Mutating a nanobody against a DUF3471 domain-containing protein

The target is a DUF3471 domain-containing protein from Trichocoleus.

Target sequence: MISNSEHDVNDIGLHLLEPRYLLAKHHPPRQRQAIPVDPNLFDAYVGRYELAPDFILTITKEHDRLYAQATGQSQVELFAETETQFFITEVDVQITFVRDPQGHVKHLILHQAGQDLTAPKLNQDTEL

Starting nanobody, numbered sequentially rather than by an antibody scheme: EVQLVESGGGLVQAGGSLRLSCVASGILIELHIIAWYRQPPGNERDWVATIYGVLLGYADSVKGRFTVSRDNAKNTLYLQMNSLEPEDTATYYCWDKQNQIWGQGTLVTVSS

Computed backbone of the complex, before any changes:
Amino acid sequence: MISNSEHDVNDIGLHLLEPRYLLAKHHPPRQRQAIPVDPNLFDAYVGRYELAPDFILTITKEHDRLYAQATGQSQVELFAETETQFFITEVDVQITFVRDPQGHVKHLILHQAGQDLTAPKLNQDTEL
Amino acid sequence: EVQLVESGGGLVQAGGSLRLSCVASGILIELHIIAWYRQPPGNERDWVATIYGVLLGYADSVKGRFTVSRDNAKNTLYLQMNSLEPEDTATYYCWDKQNQIWGQGTLVTVSS
Repeated sequence: MISNSEHDVNDIGLHLLEPRYLLAKHHPPRQRQAIPVDPNLFDAYVGRYELAPDFILTITKEHDRLYAQATGQSQVELFAETETQFFITEVDVQITFVRDPQGHVKHLILHQAGQDLTAPKLNQDTEL
Repeated sequence: EVQLVESGGGLVQAGGSLRLSCVASGILIELHIIAWYRQPPGNERDWVATIYGVLLGYADSVKGRFTVSRDNAKNTLYLQMNSLEPEDTATYYCWDKQNQIWGQGTLVTVSS
């Protein structure tokens, strides 16, 4: 029987929400520090953003806190590094909301593993 | 040239398991958004799951039964399918968002 031993070193799916697996794979997670940000800014960030067809990142605001939820995943809290840049503590992922001069957000940039992904905001009229 | 090649499909009884593979060439699979889709006979293609780095997403119909994993050394994505139902019968495709490239598909038939 041809058995590829390949899966043992890449069993990432079982541990995606555990930051320690990220540390073991490539680099230690960066230490990031949350700053206080006016929660009224979060209203512009709320919405649904397309990472890929059928793979949506939903941004919500609850009790002056900002949350992200990818399709089929648990919700996680976003912590601000700046007024527009946020991070997740569970995994080494950061999100930049791109505001236009009027303060509207039409897309975000998701940063992970040295890669940037632009996710356009869906259904522009539904963010309210 | 970017290519995705699926394999591992076959005939399985309801309640059984299969593991599908998607082997990539021309890209590093860990740096791309890669998804599994399936097309039941006579129907449209349905989303199954997506992986991008540490982010995973699953369709509600497969959540808890299907698991995506990746072997970066073999440049291969896997779909472990457990507790298969006849409704899972379909041709399964992997897809690379960045290049808009589909594989040729692998047929899964789940008998009752």

Every structure and every effect on binding described here is computed, a model's judgment of the interface rather than a measurement.

Round 1. The starting binder receives T50R, Y52F and G57N in CDR2, with K97E in CDR3, and comes out behind in the prediction. The mutations add a positive charge, remove a hydroxyl, give a glycine a side chain and reverse a charge. Neither sequence can be placed reliably on the target, so contacts cannot explain the difference. The starting sequence remains the best design so far.

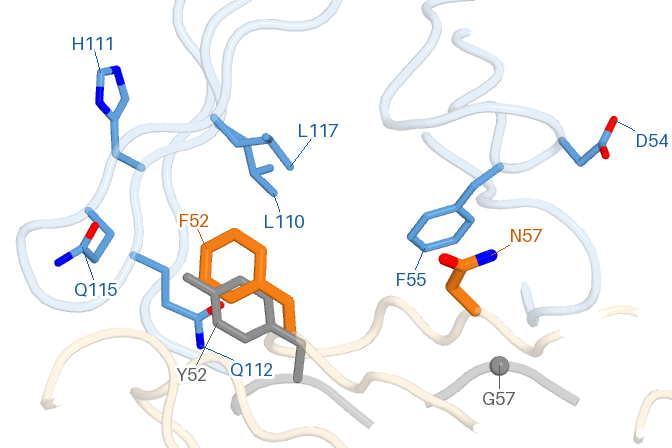
Y52F and G57N near target Phe55, Leu110, Gln112 and Leu117, with old side chains in gray, new ones in orange and target residues in blue. Only one of the repeated predictions is pictured each time, with dashes for its possible hydrogen bonds; the text goes by what most predictions agree on, which may be fewer bonds.

Round 2. T50A and L56F, both in CDR2, are predicted to be helpful. The binder now takes up a defined position, with Ala50 against target Phe55 and Phe56 against target Gln73. A methyl group plausibly fits well beside an aromatic ring, while phenylalanine offers a flat face to a glutamine side chain. The two share the credit, and both are carried forward.

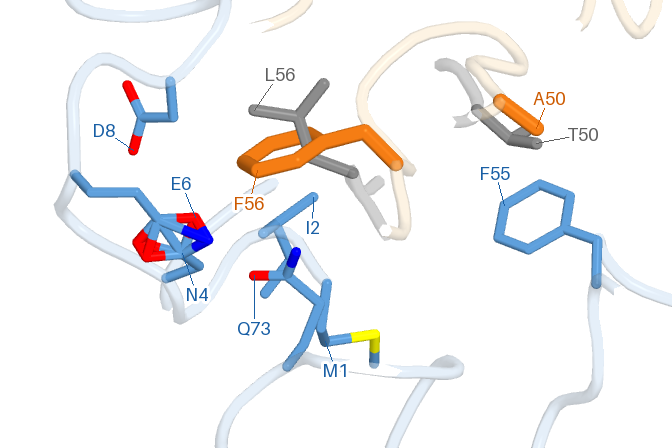
L56F and T50A, shown with target Phe55 and Gln73.

Round 3. With L55I in CDR2, the binder is more likely to bind, by the model. Its Leu55 meets only target Leu110, whereas Ile55 also reaches target Phe55 and Val93. The two side chains are isomers, so the gain probably comes from shape: branching nearer the backbone seems to fit this hydrophobic patch on the target's strands. Ile55 is kept.

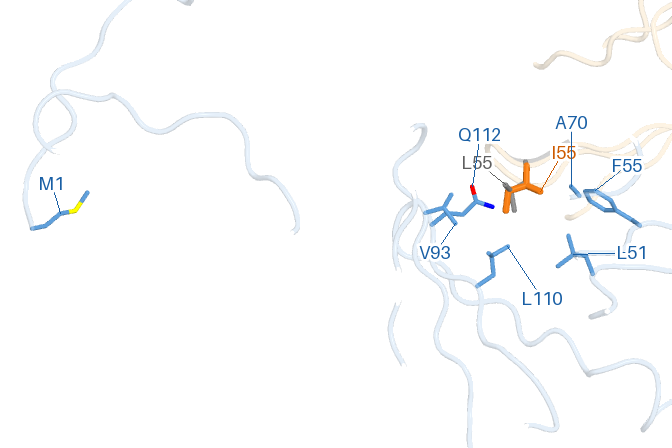
L55I among target Phe55, Val93 and Leu110.

Round 4. Y52W and I55F, again in CDR2, are predicted to be very damaging. In the best design so far, Tyr52 lies against target Leu110, Gln112 and Leu117, and its backbone hydrogen-bonds to Gln112, while Ile55 covers the adjoining patch. With both enlarged, the model finds no dependable placement. Crowding is a reasonable guess, though either mutation could be responsible. Both are discarded.

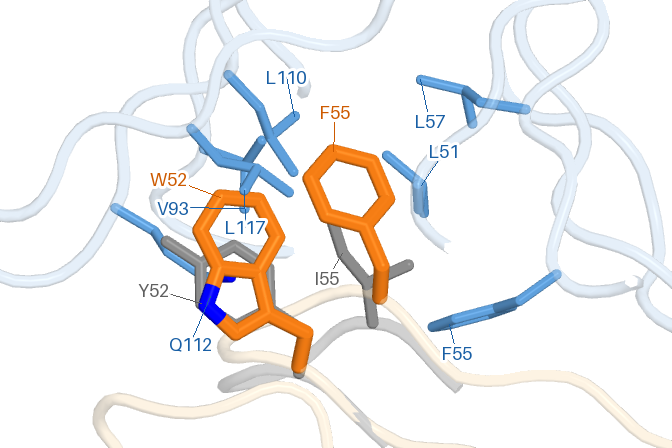
I55F and Y52W, shown with target Phe55, Val93, Leu110, Gln112 and Leu117.

Round 5. The CDR2 pair G53Q and Y58N is far inferior by the score. Binder Gly53 only grazes target Gln112, whereas Gln53 rests against both Gln112 and Ala113, and the binder shifts. Asn58 keeps the backbone-to-backbone hydrogen bond with target Thr71 but loses the tyrosine's contact with Gln73. Added contact at position 53 is thus no guarantee of a better fit, and the pair is dropped.

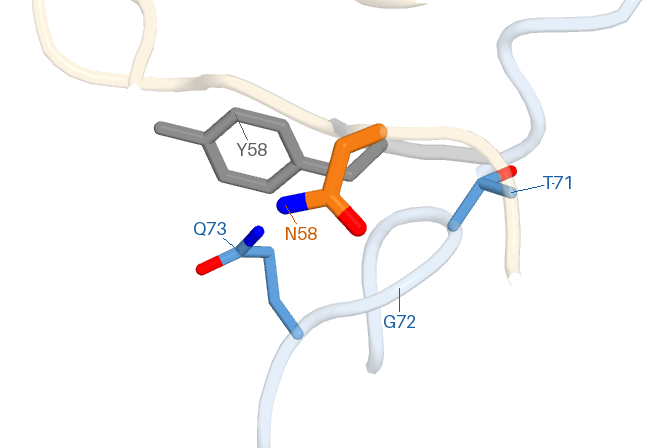
Y58N beside target Thr71, Gly72 and Gln73.

Round 6. G53T and Y58S, at the same two positions, come out far behind in the prediction. The model can no longer settle the binder on the target. Serine is much smaller than the tyrosine that lay against target Gln73, and threonine restricts a backbone that glycine left free. Either could matter, and neither is kept.

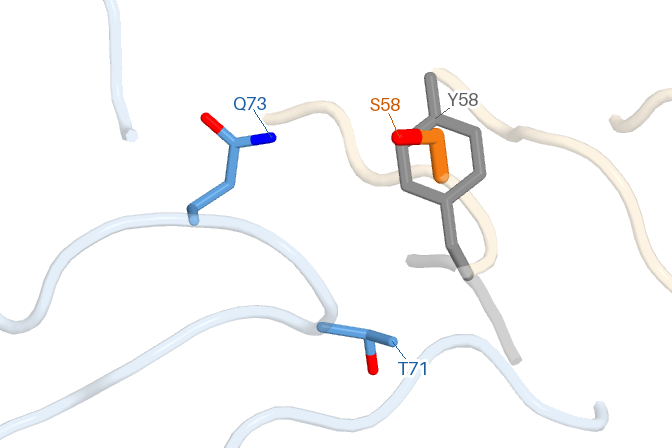
Y58S, shown with target Thr71 and Gln73.

Round 7. L31G in CDR1 and W95Y in CDR3 leave the binder much less likely to bind, by the model. Leu31 rests on target Gln115, which Gly31 hardly reaches. Trp95 covers target Pro53, but Tyr95 makes no lasting contact. Proline stacks well on broad aromatic rings, so the tryptophan may be hard to replace, although both losses could contribute. The best design so far is unchanged.

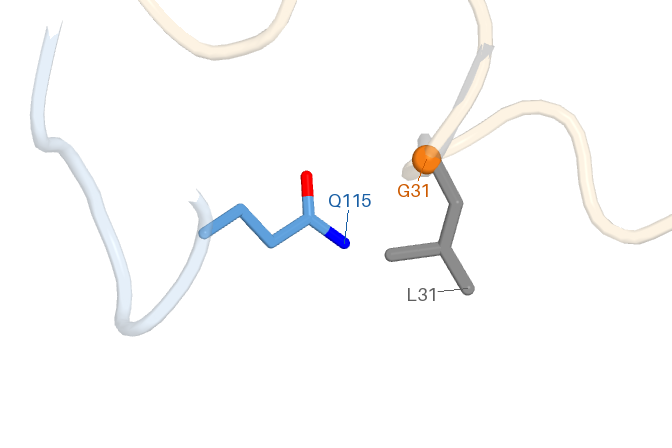
L31G next to target Gln115.

Round 8. Together, Y52L in CDR2 and K97F in CDR3 are predicted to be very harmful. Leucine removes the ring that spans target Leu110, Gln112 and Leu117. Phenylalanine cannot supply the hydrogen bond that Lys97, lying against target Ala52, donates to the backbone of target Leu51. The variant has no reliable placement, so the two effects cannot be separated, and it is set aside.

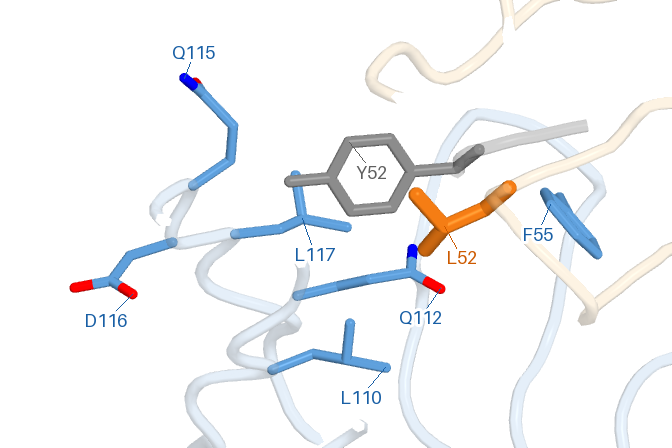
Y52L, shown with target Leu110, Gln112 and Leu117.

Round 9. L31N in CDR1, A50T and F56A in CDR2, and K97H in CDR3 give a design that is far inferior by the score. Asn31 only brushes target Gln115, while Thr50 still meets target Phe55. Ala56 has a backbone hydrogen bond to target Gln73 in place of the ring's packing. His97 touches target Ala52 and Pro53 but lacks the bond to Leu51. The binder moves, and its Ile33 leaves target Phe55. Several small losses may add up here, and no mutation is retained.

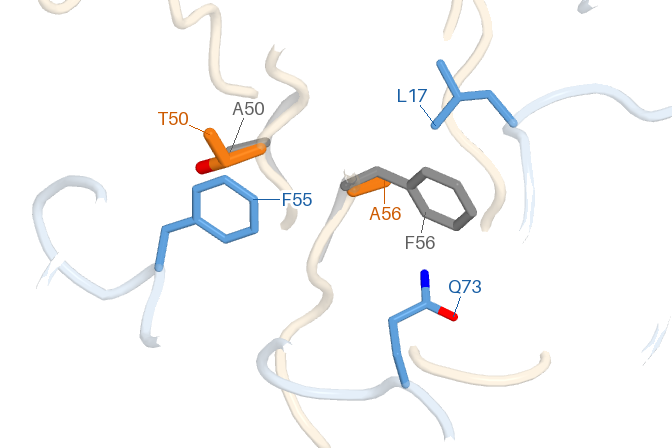
F56A and A50T, shown with target Phe55 and Gln73.

Round 10. L31F in CDR1 is predicted to be harmless, with no real gain. Phe31 lies against target Gln115 just as leucine does, so the larger ring apparently finds nothing more to use. The best design so far keeps Leu31.

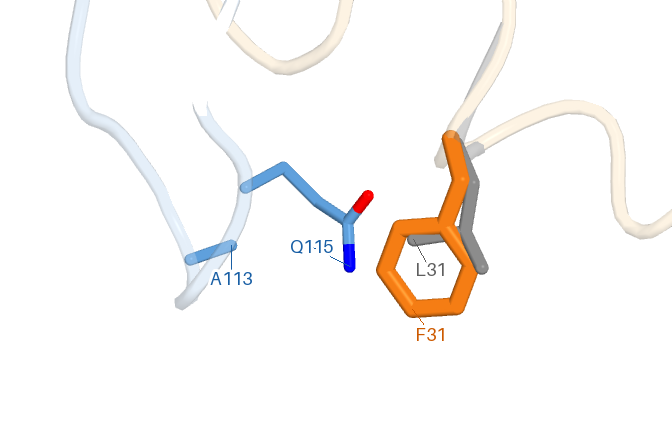
L31F near target Ala113 and Gln115.

Round 11. Combining G57A in CDR2 with K97T in CDR3 puts the binder far behind in the prediction. Gly57 skims target Phe55, Thr71 and Gln73, and Ala57 presses more firmly on the first two. The shorter Thr97 loses the hydrogen bond to target Leu51 and scarcely reaches Ala52. As the binder shifts, its Tyr52 gains contact with target Phe55 and its framework Trp47 loses it. The added methyl may act as a wedge, or the lysine may be missed. Neither mutation is carried forward.

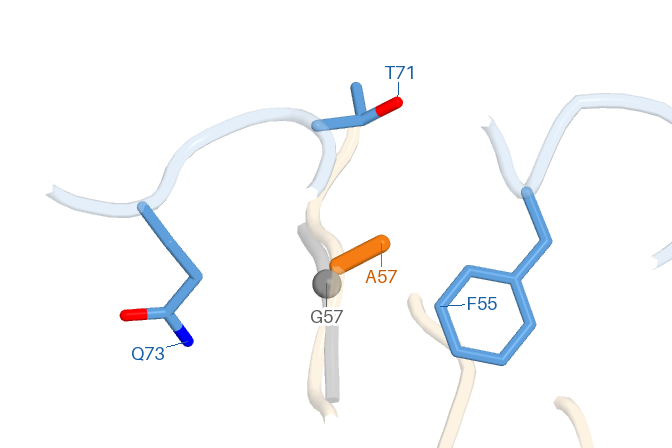
G57A beside target Phe55, Thr71 and Gln73.

Round 12. L31N, now alone, is predicted to be tolerated, leaving the design about level. The binder shifts, but Asn31 still rests on target Gln115. This contact seems to accept polar and nonpolar partners alike, which suggests that the loss in round 9 depends on the other mutations. Leu31 stays.

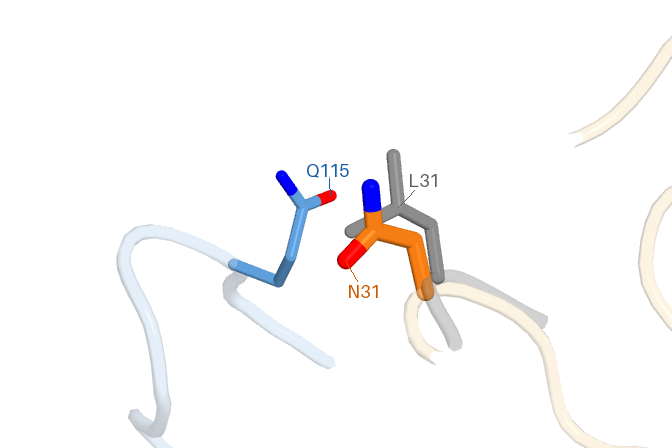
L31N next to target Gln115.

Round 13. V54P and Y58Q in CDR2 are predicted to be advantageous. Binder Val54 touches target Val91 and hydrogen-bonds through its backbone to Gln112. Pro54, which has no backbone NH, gives up that bond but covers both Val91 and Val93. Gln58 keeps the backbone pairing with target Thr71 while losing the ring's contact with Gln73. In the shifted complex, a backbone bond to target Gln112 appears at binder Glu30 and disappears at Tyr52, and framework Lys63 leaves target Gly72. Proline may help by stiffening the loop and widening its hydrophobic contact, though it is not tested alone. Both mutations enter the best design so far.

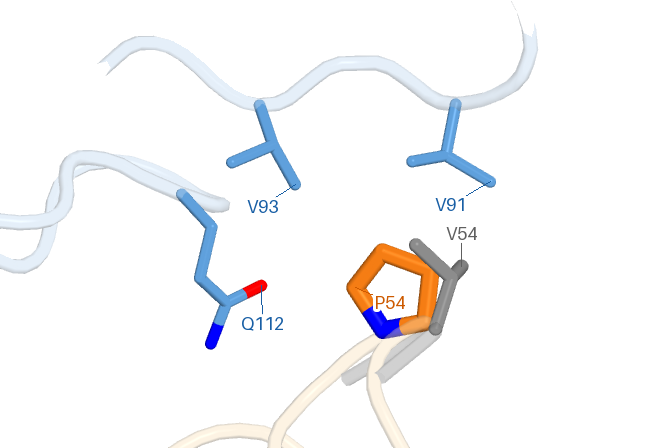
V54P, shown with target Val91, Val93 and Gln112.

Round 14. L31R in CDR1 comes out about even in the prediction. The binder's position changes, yet Arg31 lies against target Gln115 as leucine does. A charge appears to be as acceptable here as a ring or an amide, and no more useful. It is not adopted in this round.

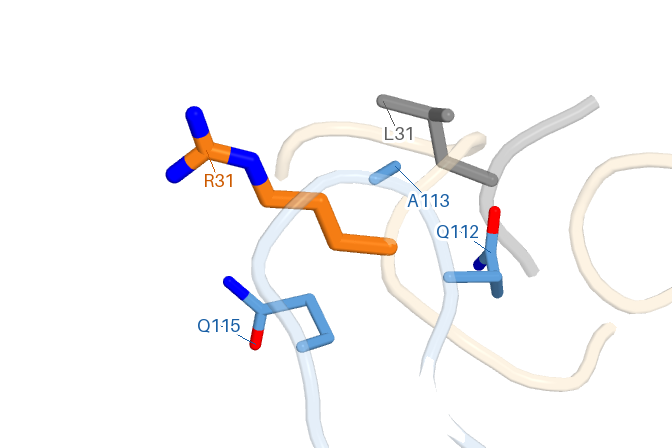
L31R near target Gln112, Ala113 and Gln115.

Round 15. I55L and G57R in CDR2 make the binder far less likely to bind, by the model. No trustworthy complex emerges. The first mutation undoes the gain of round 3, and the second puts a long, charged side chain where glycine passes close to target Phe55, Thr71 and Gln73. Since Leu55 allows a defined complex in round 2, the arginine is the stronger suspect. Both are rejected.

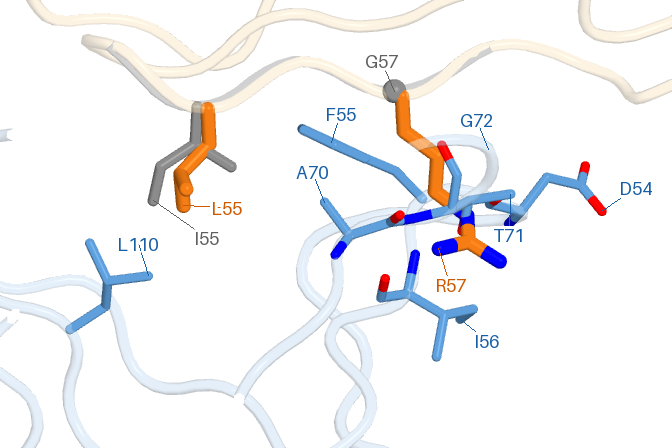
I55L and G57R, shown with target Phe55, Thr71 and Leu110.

Round 16. G53R in CDR2 is predicted to be severely damaging on its own. Gly53 has only a glancing contact with target Gln112, yet replacing it leaves the model unable to position the binder. Considered with rounds 5 and 6, this suggests that the loop needs glycine's small size or its unusual backbone freedom. The glycine stays.

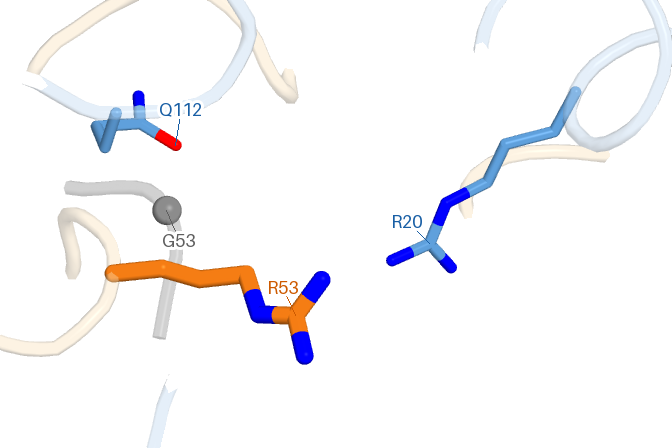
G53R, shown with target Arg20 and Gln112.

Round 17. L31R, I33V and I34M in CDR1, with Q98E in CDR3, are together superior by the score. Arg31 keeps the contact with target Gln115. The smaller Val33 holds on to target Phe55 and Leu117 but gives up isoleucine's contacts with Leu51 and Ala52. Position 34 has no steady contact before or after, and position 98 still just brushes target Leu117. The binder resettles, so that Pro54 reaches target Gln112 and Gln58 hydrogen-bonds to the backbone of target Gly72. That repositioning may explain the gain. L31R is neutral alone, but no single mutation can be credited, and all four are kept.

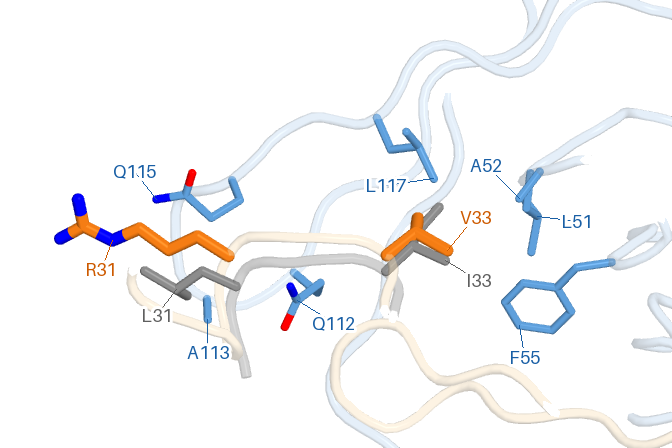
I33V and L31R, shown with target Leu51, Ala52, Phe55, Gln115 and Leu117.

Round 18. G53S and I55K in CDR2 are predicted to be highly harmful. The binder loses any well-defined position. Even serine may be too much for the glycine site near target Gln112, and lysine brings a charge to where Ile55 meets hydrophobic target Phe55 and Val93. Either could account for the loss, and neither is kept.

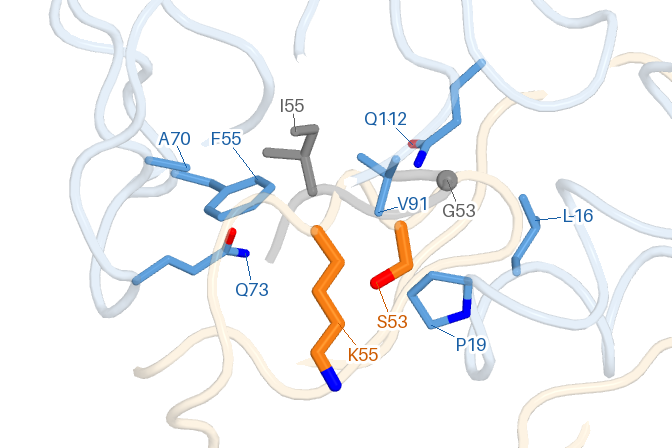
I55K and G53S, shown with target Phe55, Val91 and Gln112.

The best design overall comes from round 17. It carries L31R, I33V, I34M, T50A, V54P, L55I, L56F, Y58Q and Q98E, stands far ahead of the start in the prediction, and has a confidently modelled interface.

Final sequence: EVQLVESGGGLVQAGGSLRLSCVASGILIERHVMAWYRQPPGNERDWVAAIYGPIFGQADSVKGRFTVSRDNAKNTLYLQMNSLEPEDTATYYCWDKENQIWGQGTLVTVSS

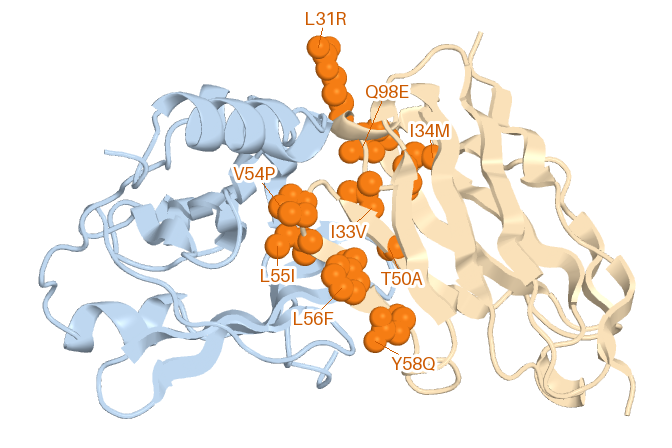
The final complex, with the target in pale blue, the binder in pale orange and side chains that differ from the start as orange spheres.

The predictions favor a binder that covers the target's hydrophobic strand residues with closely fitted side chains, mostly from CDR2. Target Phe55 is the center, surrounded by binder Val33, Trp47, Ala50 and Ile55. At binder position 55, isoleucine is preferred to leucine, the only gain traced to a single mutation. Next to it, Pro54 covers target Val91 and Val93, and the ring of Tyr52 spans target Leu110, Gln112 and Leu117.

Around this core, the favored design pairs binder Gln58 with target Thr71 backbone to backbone, with further hydrogen bonds to Gly72 and Gln73. Binder Phe56 lies against target Gln73, Lys63 against Gly72, and the backbone of Glu30 bonds to target Gln112. In CDR3, the broad ring of Trp95 meets target Pro53 and the long chain of Lys97 meets target Ala52. Binder position 31 is permissive, with leucine, phenylalanine, asparagine and arginine faring about equally against target Gln115.

The model's results argue against replacing binder Gly53, and against added bulk or charge at position 55. They also favor keeping Tyr52, Gly57, Trp95 and Lys97, although those four are changed only in combination with other mutations, so the need for each is less certain.